Which residue gives this site its character? It is an isoleucine, a greasy side chain in a loop where arginines sit close by on either side. The target is RNA-binding protein S4, from Bacteria, and the patch around that isoleucine is rich in positive charge. A binder here has to satisfy both characters at once.

Target sequence: MTITSCRIDKWLWAVRIFRTRSLAKEACTKGNVRLNATVAKASSQVKSGDKIAVKLKARSLDLVVLDVLEKRVGASSVVDYCLDVSPPKSTQTALPASRNTAIRDRGAGRPTKRDRRNIDKLRGR

What does the starting binder, a nanobody, bring to it?

Starting binder sequence: QVQLVESGGGLVQAGDSLTLSCAASGRFALRVIFGWFRQHPGKEREFVASIESLQGDTYYADSVKGRFTISRDDVKNMVYLQMNSLKPEDTAVYYCAANQEGDDYTAPSEYDYWGQGTQVTVSS

Computed backbone of the complex, before any changes:
């Protein structure tokens, strides 16, 4: 460990939350990333112990920074740097009636009456 | 350490619908691309559909677009392929796969974990 802080956009990419640095930067620009409860800029510095909240299309994540890095690591190594403390989704066993029906009926785990998203063939280019 | 088990295959008639399921177990990375591939007799595996676990982005082969829908249940750790308007050309062994390290949605070589496959047969 030779560094004590790094940019949040680089950290999020390095621990594989985002496929590219540009996507991580975009998430920050859209206000979808919070560092210690405050909306983060892409250049915001993170350090061990920091708490990061990320809003993603399919879910939200609550993460704790275990260590910093500036190089993307393999999936098996992520646990050394990033602790997932997101609430479990077991509440779905309790009551499906409280669901938001319009937002993600077609992207978050129901196949039936849903329309689909057709621009995704070009995603990741 | 990751296991994928497909189910839901069978014999159906052209025009029917069928849902394939993939039960995923073991330690997954937070960001995983799940894919469905199929293998026609004597051919190499071909891409059918994929879904990314965090953003929910999906991608479909042109031959199934509009007929097939991939979806995921994050709580149950299940991946589904809803197949509508089935054609005899859809007859194949269907495989569920997971890609934890790569960023390509469609290349079989990018997928590290594979199920054993389930046969779908569509008669005319």
């Amino acid at each position: 460990m030779t560094i004590t802080s790094c940019r949040i956009d680089k950290w999020l990419w390095a621990v594989r939350i985002f496929r590219t640095r540009s996507l991580a930067k975009e998430a920050c620009t859209k206000g979808n990333v919070r560092l210690n409860a405050t909306v983060a800029k892409a250049s915001s510095q993170v350090k061990s112990g920091d708490k990061i909240a990320v809003k993603l299309k399919a879910r939200s994540l609550d993460l704790v920074v275990l260590d910093v890095l500036e190089k993307r690591v393999g999936a098996s190594s992520v646990v050394d740097y990033c602790l997932d403390v997101s609430p479990p989704k077991s509440t779905q066993t309790a009551l499906p009636a409280s669901r938001n029906t319009a937002i993600r009926d077609r992207g978050a785990g129901r196949p039936t009456k849903r329309d689909r998203r057709n621009i995704d063939k070009l995603r990741g280019r | 350490q990751v296991q994928l088990v497909e189910s839901g295959g069978g014999l159906v008639q052209a025009g029917d619908s069928l849902t394939l399921s993939c039960a995923a177990s073991g330690r997954f990375a937070l960001r995983v691309i799940f894919g469905w591939f199929r293998q026609h007799p004597g051919k190499e595996r071909e891409f059918v559909a994929s879904i990314e676990s965090l953003q929910g982005d999906t991608y479909y082969a042109d031959s199934v677009k509009g007929r097939f829908t991939i979806s995921r249940d994050d709580v149950k750790n299940m991946v589904y392929l809803q197949m509508n308007s089935l054609k005899p050309e859809d007859t194949a062994v269907y495989y569920c796969a997971a890609n934890q390290e790569g960023d390509d949605y469609t290349a079989p070589s990018e997928y590290d974990y594979w199920g054993q496959g389930t046969q779908v047969t569509v008669s005319s």

Numbering simply runs along each chain. The isoleucine is target I17, with target R16 and R19 nearby. In the starting model, binder L54 packs on target I17, L56, R59 and L61, while binder E101 and D103 form salt bridges with target R16 and R72. Binder D57 and D74 pair with target K57 and K89. Every structure and every verdict on binding below is computed; none of it is a laboratory result.

## R31K + Y59F

Can binder R31 in CDR1 become lysine while Y59 in CDR2 becomes phenylalanine? R31 packs on target R16 and R19, despite sharing their positive charge and that of target R72. Y59 has no steady target contact.

Predicted affinity decreases sharply, and the starting design remains the current lead. The model finds no dependable placement for either new residue. Lysine keeps the positive charge, so a change of charge cannot be the reason, and the pair does not show which substitution matters.

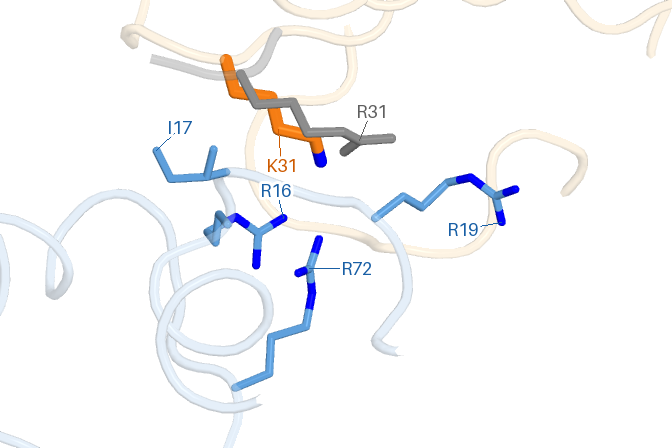
Close-up of R31K, old side chain gray and new one orange, with target R16, I17, R19 and R72 in blue. In every panel, a dashed line is a polar contact in that particular model; the discussion ignores those that don't recur across predictions.

## A29L

What happens when the small A29 in CDR1 grows into leucine? The alanine only grazes target A75.

Predicted binding is weaker, so the lead stays as it is. L29 has no reliable position in the model. Its larger side chain may be too big for a spot that alanine fills lightly.

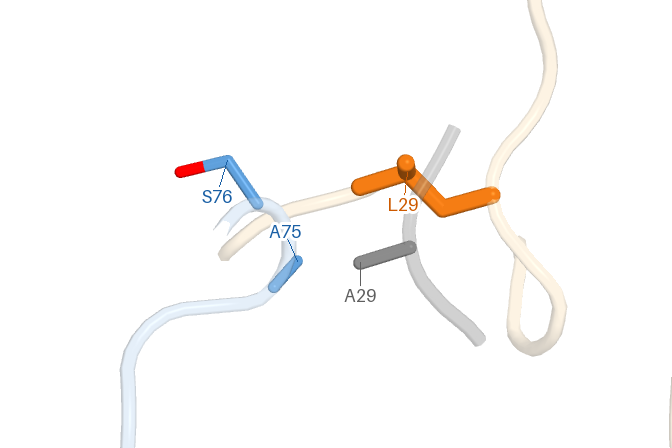
Close-up of A29L with target A75 and S76.

## T58L

Does a greasy residue help at position 58 in CDR2? T58 makes no steady contact with the target.

The modelled interface neither improves nor deteriorates noticeably, and the substitution is not kept. L58 has no steady contact either, although the pose shifts. With nothing for the leucine to pack against, a flat result is unsurprising.

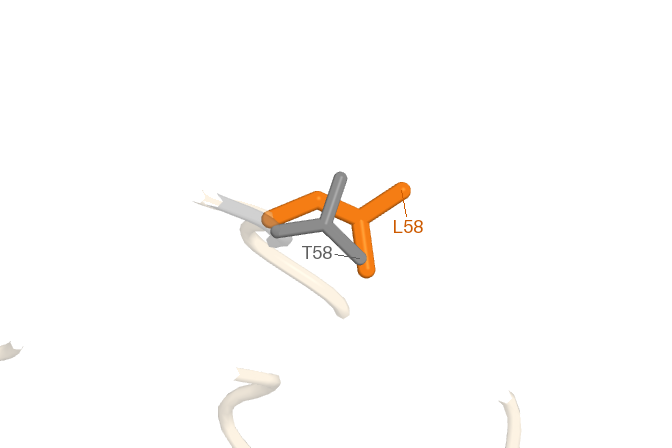
Close-up of T58L, with the old binder laid onto the new pose and no target residue close enough to be drawn.

## D112E

Can one extra carbon matter at D112, late in CDR3, where the aspartate has no steady target contact?

Predicted affinity increases, and D112E becomes the current lead. E112 still touches nothing steadily, but the pose shifts: binder L30 now packs on target I17, D73 on T91 and V75 on S90. The contacts at position 112 itself don't explain the gain.

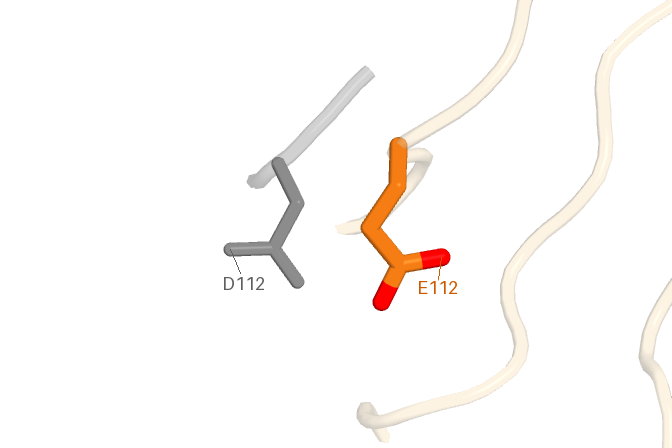
Close-up of D112E, with no target residue close enough to be drawn.

## L54Y

Would an aromatic ring suit position 54 in CDR2? L54 packs on target I17, L56, R59 and L61, and its backbone pairs with that of target A58.

This variant is expected to reduce affinity by a wide margin, and the lead is unchanged. Y54 cannot be placed with confidence. Tyrosine is much larger than leucine, so it may not fit the space available.

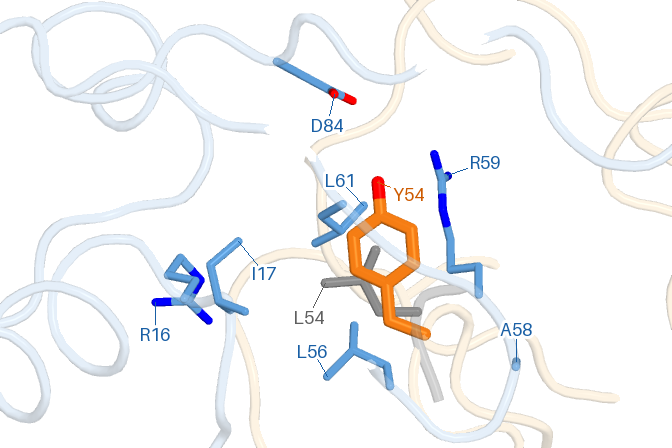
Close-up of L54Y with target R16, I17, L56, A58, R59, L61 and D84.

## E101I + Y105L

What if two CDR3 residues turn greasy together? The backbone of E101 hydrogen-bonds to target R16, while its side chain packs on target G74 and A75 and hydrogen-bonds to the backbone of A75. Y105 lightly brushes target R19.

The modelled interface deteriorates badly, and neither substitution is carried forward. Both new residues lack a trustworthy position. Isoleucine cannot offer the negative charge that glutamate presents near target R16, a likely cost, though the effect of Y105L is not separated out.

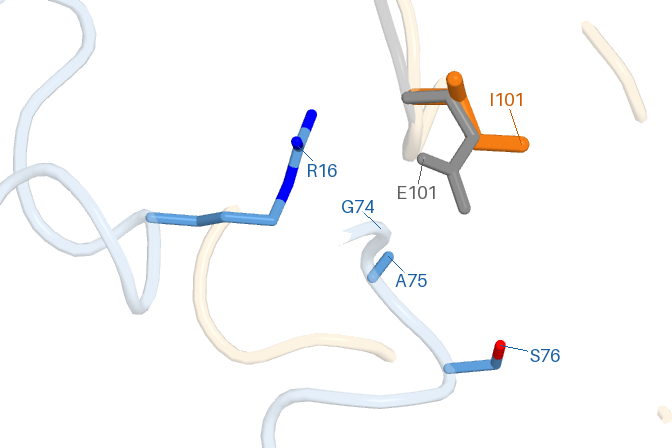
Close-up of E101I, the variant laid onto the earlier design's pose, with target R16, G74, A75 and S76.

## Y59K

Is there use for a positive charge at position 59, where the tyrosine has no steady target contact?

Predicted affinity holds about level, and Y59 stays in the lead. K59 makes no steady contact. The pose shifts, and binder D73 and V75 let go of target T91 and S90, yet the contacts don't show why these losses leave the prediction flat.

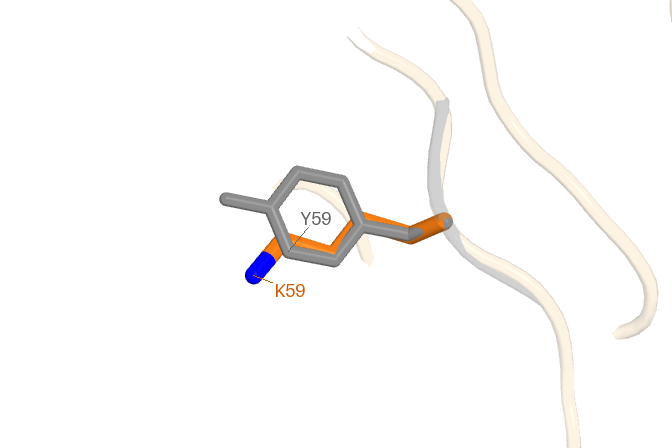
Close-up of Y59K, with the old binder laid onto the new pose and no target residue close enough to be drawn.

## S53G

Can S53 in CDR2 lose its side chain? The serine makes only slight contact with target R59.

Predicted binding is much weaker, and the lead keeps its serine. G53 has no settled position in the model. So slight a contact hardly accounts for so large a drop; glycine's extra flexibility, right beside L54, may contribute.

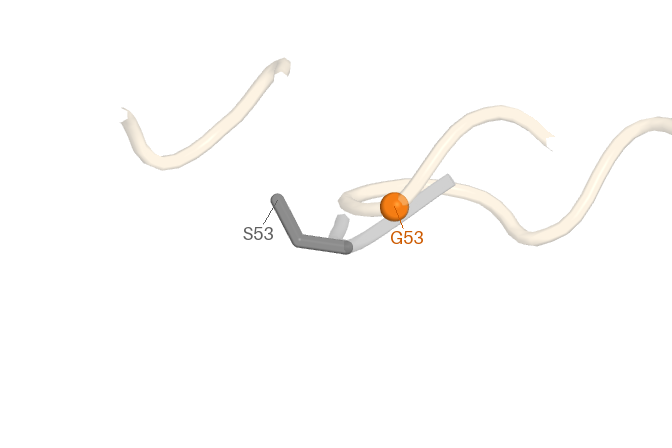
Close-up of S53G, with no target residue close enough to be drawn.

## F28L + Y59H

What do a smaller greasy residue in CDR1 and a histidine in CDR2 do together? Neither F28 nor Y59 has a steady target contact.

The variant is expected to enhance affinity, and both substitutions join the current lead. L28 and H59 still lack steady contacts. The pose shifts, and binder R31 loses its packing on target R16, as D73 does on T91. The contacts don't explain the gain, and it cannot be assigned to either substitution.

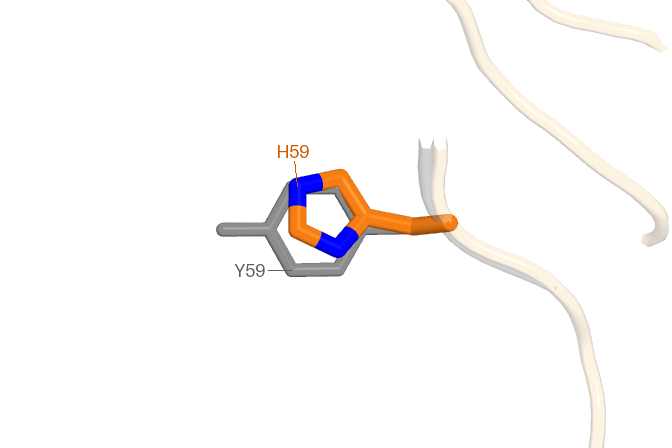
Close-up of Y59H, with the old binder laid onto the new pose and no target residue close enough to be drawn.

## L54F

Does a ring without tyrosine's hydroxyl fare differently at position 54? L54 still packs on target I17, L56, R59 and L61, with its backbone paired to A58.

Predicted affinity falls steeply, and L54 remains. F54 finds no reliable place. Phenylalanine is greasy like leucine but bulkier, so size again looks the likelier problem.

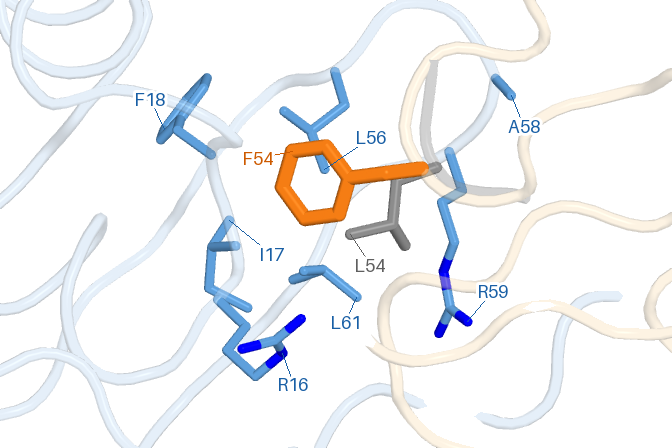
Close-up of L54F, the variant laid onto the earlier design's pose, with target R16, I17, F18, L56, A58, R59 and L61.

## A29S + L54M

How about a small polar residue at 29 and a ringless greasy one at 54? A29 grazes target A75; L54 has the same packing and backbone pairing as before.

The modelled interface deteriorates severely, and the lead carries on unaltered. Neither S29 nor M54 has a dependable position. As the two arrive together, the result says little about serine at 29.

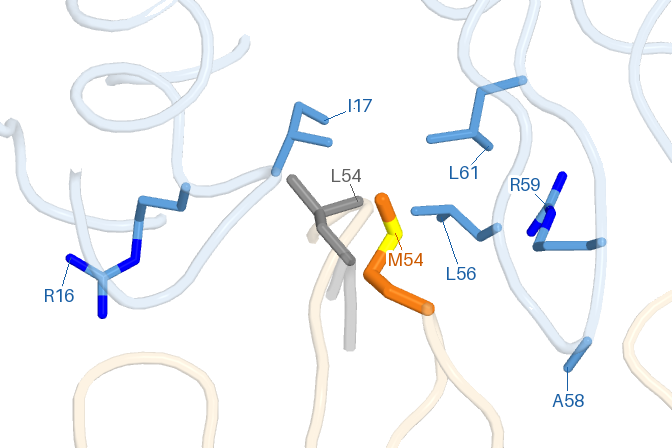
Close-up of L54M in this double variant, with target R16, I17, L56, A58, R59 and L61.

## L54M

What does methionine do at position 54 on its own, replacing the same leucine contacts with target I17, L56, R59, L61 and A58?

It is expected to reduce affinity greatly, so L54 is retained. M54 has no confident placement. Methionine is also greasy, so lost greasiness is a poor explanation; its longer, more flexible chain may be harder to settle.

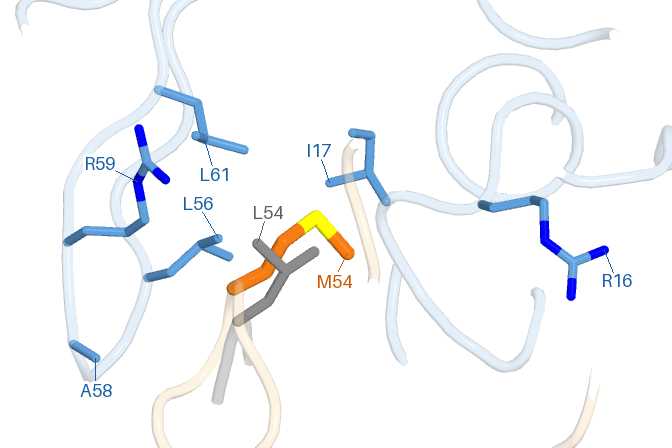
Close-up of L54M as a single substitution, with target R16, I17, L56, A58, R59 and L61.

## L54M + E101R

And if a charge reversal in CDR3 accompanies that methionine? L54 makes its usual contacts. E101 forms a salt bridge with target R16, receives further support from a backbone hydrogen bond there, and meets target G74 and A75.

Predicted binding is far weaker, and both substitutions are dropped. The model places neither M54 nor R101 reliably. An arginine facing target R16 would swap attraction for repulsion, but L54M alone already brings a large loss.

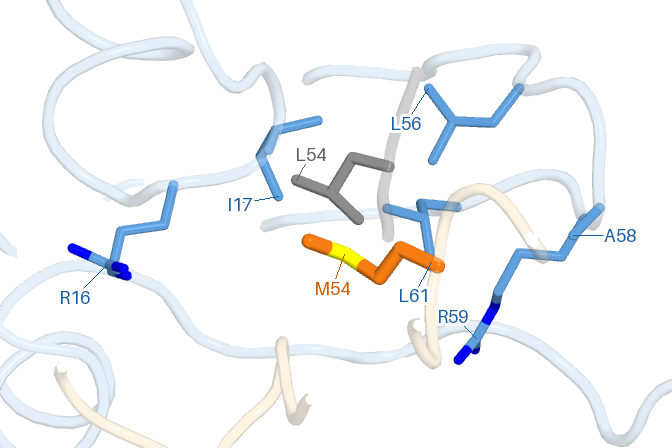
Close-up of L54M in the variant with E101R, with target R16, I17, L56, A58, R59 and L61.

## E101D

Can the acid at 101 be shorter? E101 has the salt bridge and backbone hydrogen bond to target R16, packs on target G74 and A75, and hydrogen-bonds through its side chain to the backbone of A75.

Predicted affinity increases, and D101 enters the current lead. It keeps both hydrogen bonds but loses the steady salt bridge and the packing. The pose shifts, and binder D74 gains a salt bridge with target K89, which may help offset those losses.

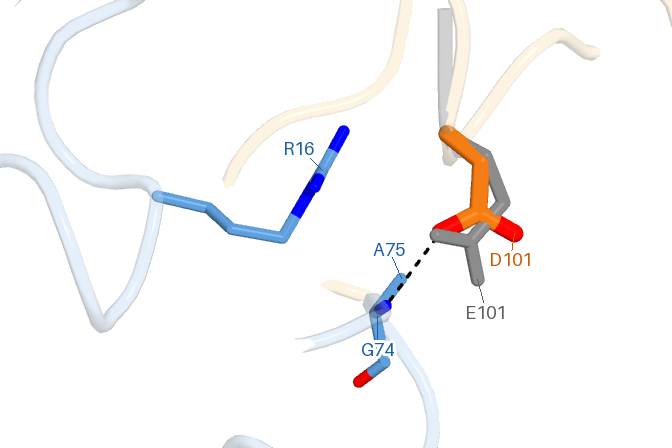
Close-up of E101D, the old binder laid onto the new pose, with target R16, G74 and A75.

## Y105E

What does an acid do at position 105 in CDR3, where the tyrosine has no steady target contact?

Predicted binding is stronger, and E105 is carried forward. It lightly touches target R19, where its negative charge plausibly suits the arginine. The pose also shifts: binder L30 packs on target I17, while binder R72 comes near the like-charged K89.

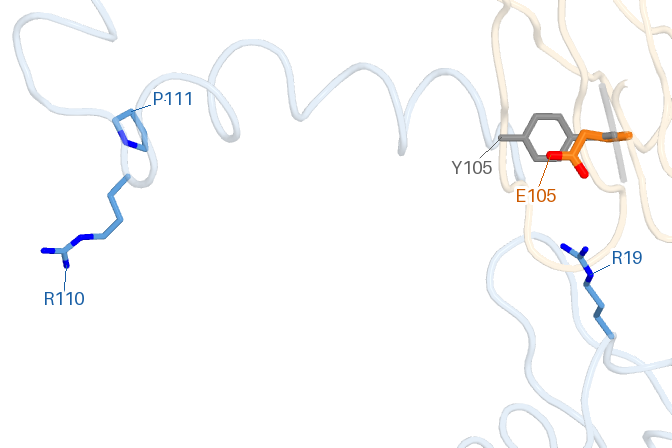
Close-up of Y105E with target R19, R110 and P111.

## L54N + D57E

Can CDR2 take a small polar residue at 54 and a longer acid at 57? L54 packs on target I17, L56, R59 and L61 and pairs with the backbone of A58. D57 only skims target K57.

The modelled interface improves, and both substitutions enter the lead. The side chain of N54 hydrogen-bonds to the backbone of target I17 and to R59; N54 also packs on L56, and its backbone pairs with K57 and A58. E57 has no steady contact. Binder D74 gains a salt bridge with target R59, while R31 loses its packing on R16. The new polar contacts may favor asparagine, but the two substitutions are not separated.

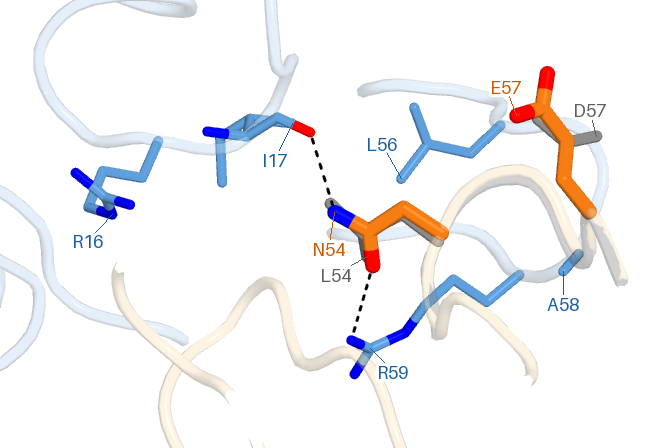
Close-up of L54N + D57E, the old binder laid onto the new pose, with target R16, I17, L56, A58 and R59.

## Where does the lead end up?

The last variant is the overall best, with predicted affinity far above the start. It carries F28L, L54N, D57E, Y59H, E101D, Y105E and D112E.

Final binder sequence: QVQLVESGGGLVQAGDSLTLSCAASGRLALRVIFGWFRQHPGKEREFVASIESNQGETHYADSVKGRFTISRDDVKNMVYLQMNSLKPEDTAVYYCAANQDGDDETAPSEYEYWGQGTQVTVSS

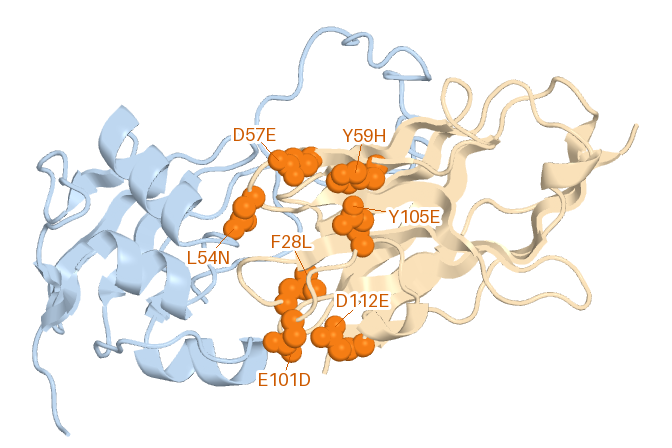
The whole final complex, target pale blue and binder pale orange, with the side chains that differ from the start as orange spheres.

## What does this target want from a binder?

The predictions favor acids facing its positive charges. Position 101 prefers aspartate to glutamate, beside target R16 and A75; isoleucine and arginine fare badly there, though only in company with other substitutions. Glutamate at 105 suits the surroundings of target R19. Binder D74, which pairs with target R59 and K89, and D103, which packs on R19, look worth keeping, though neither is varied.

Position 54 is the most sensitive spot tested. Tyrosine, phenylalanine and methionine all do poorly, while asparagine does well alongside D57E, so a compact side chain able to hydrogen-bond looks promising. Greasy contact with target I17 can come instead from binder L30, itself untested.

What is best avoided? The predictions disfavor leucine at 29 and glycine at 53. They also caution against R31K with Y59F, without saying which is at fault. The gains from D112E and from F28L + Y59H come without direct contacts to explain them, so they are better treated as observations than as rules.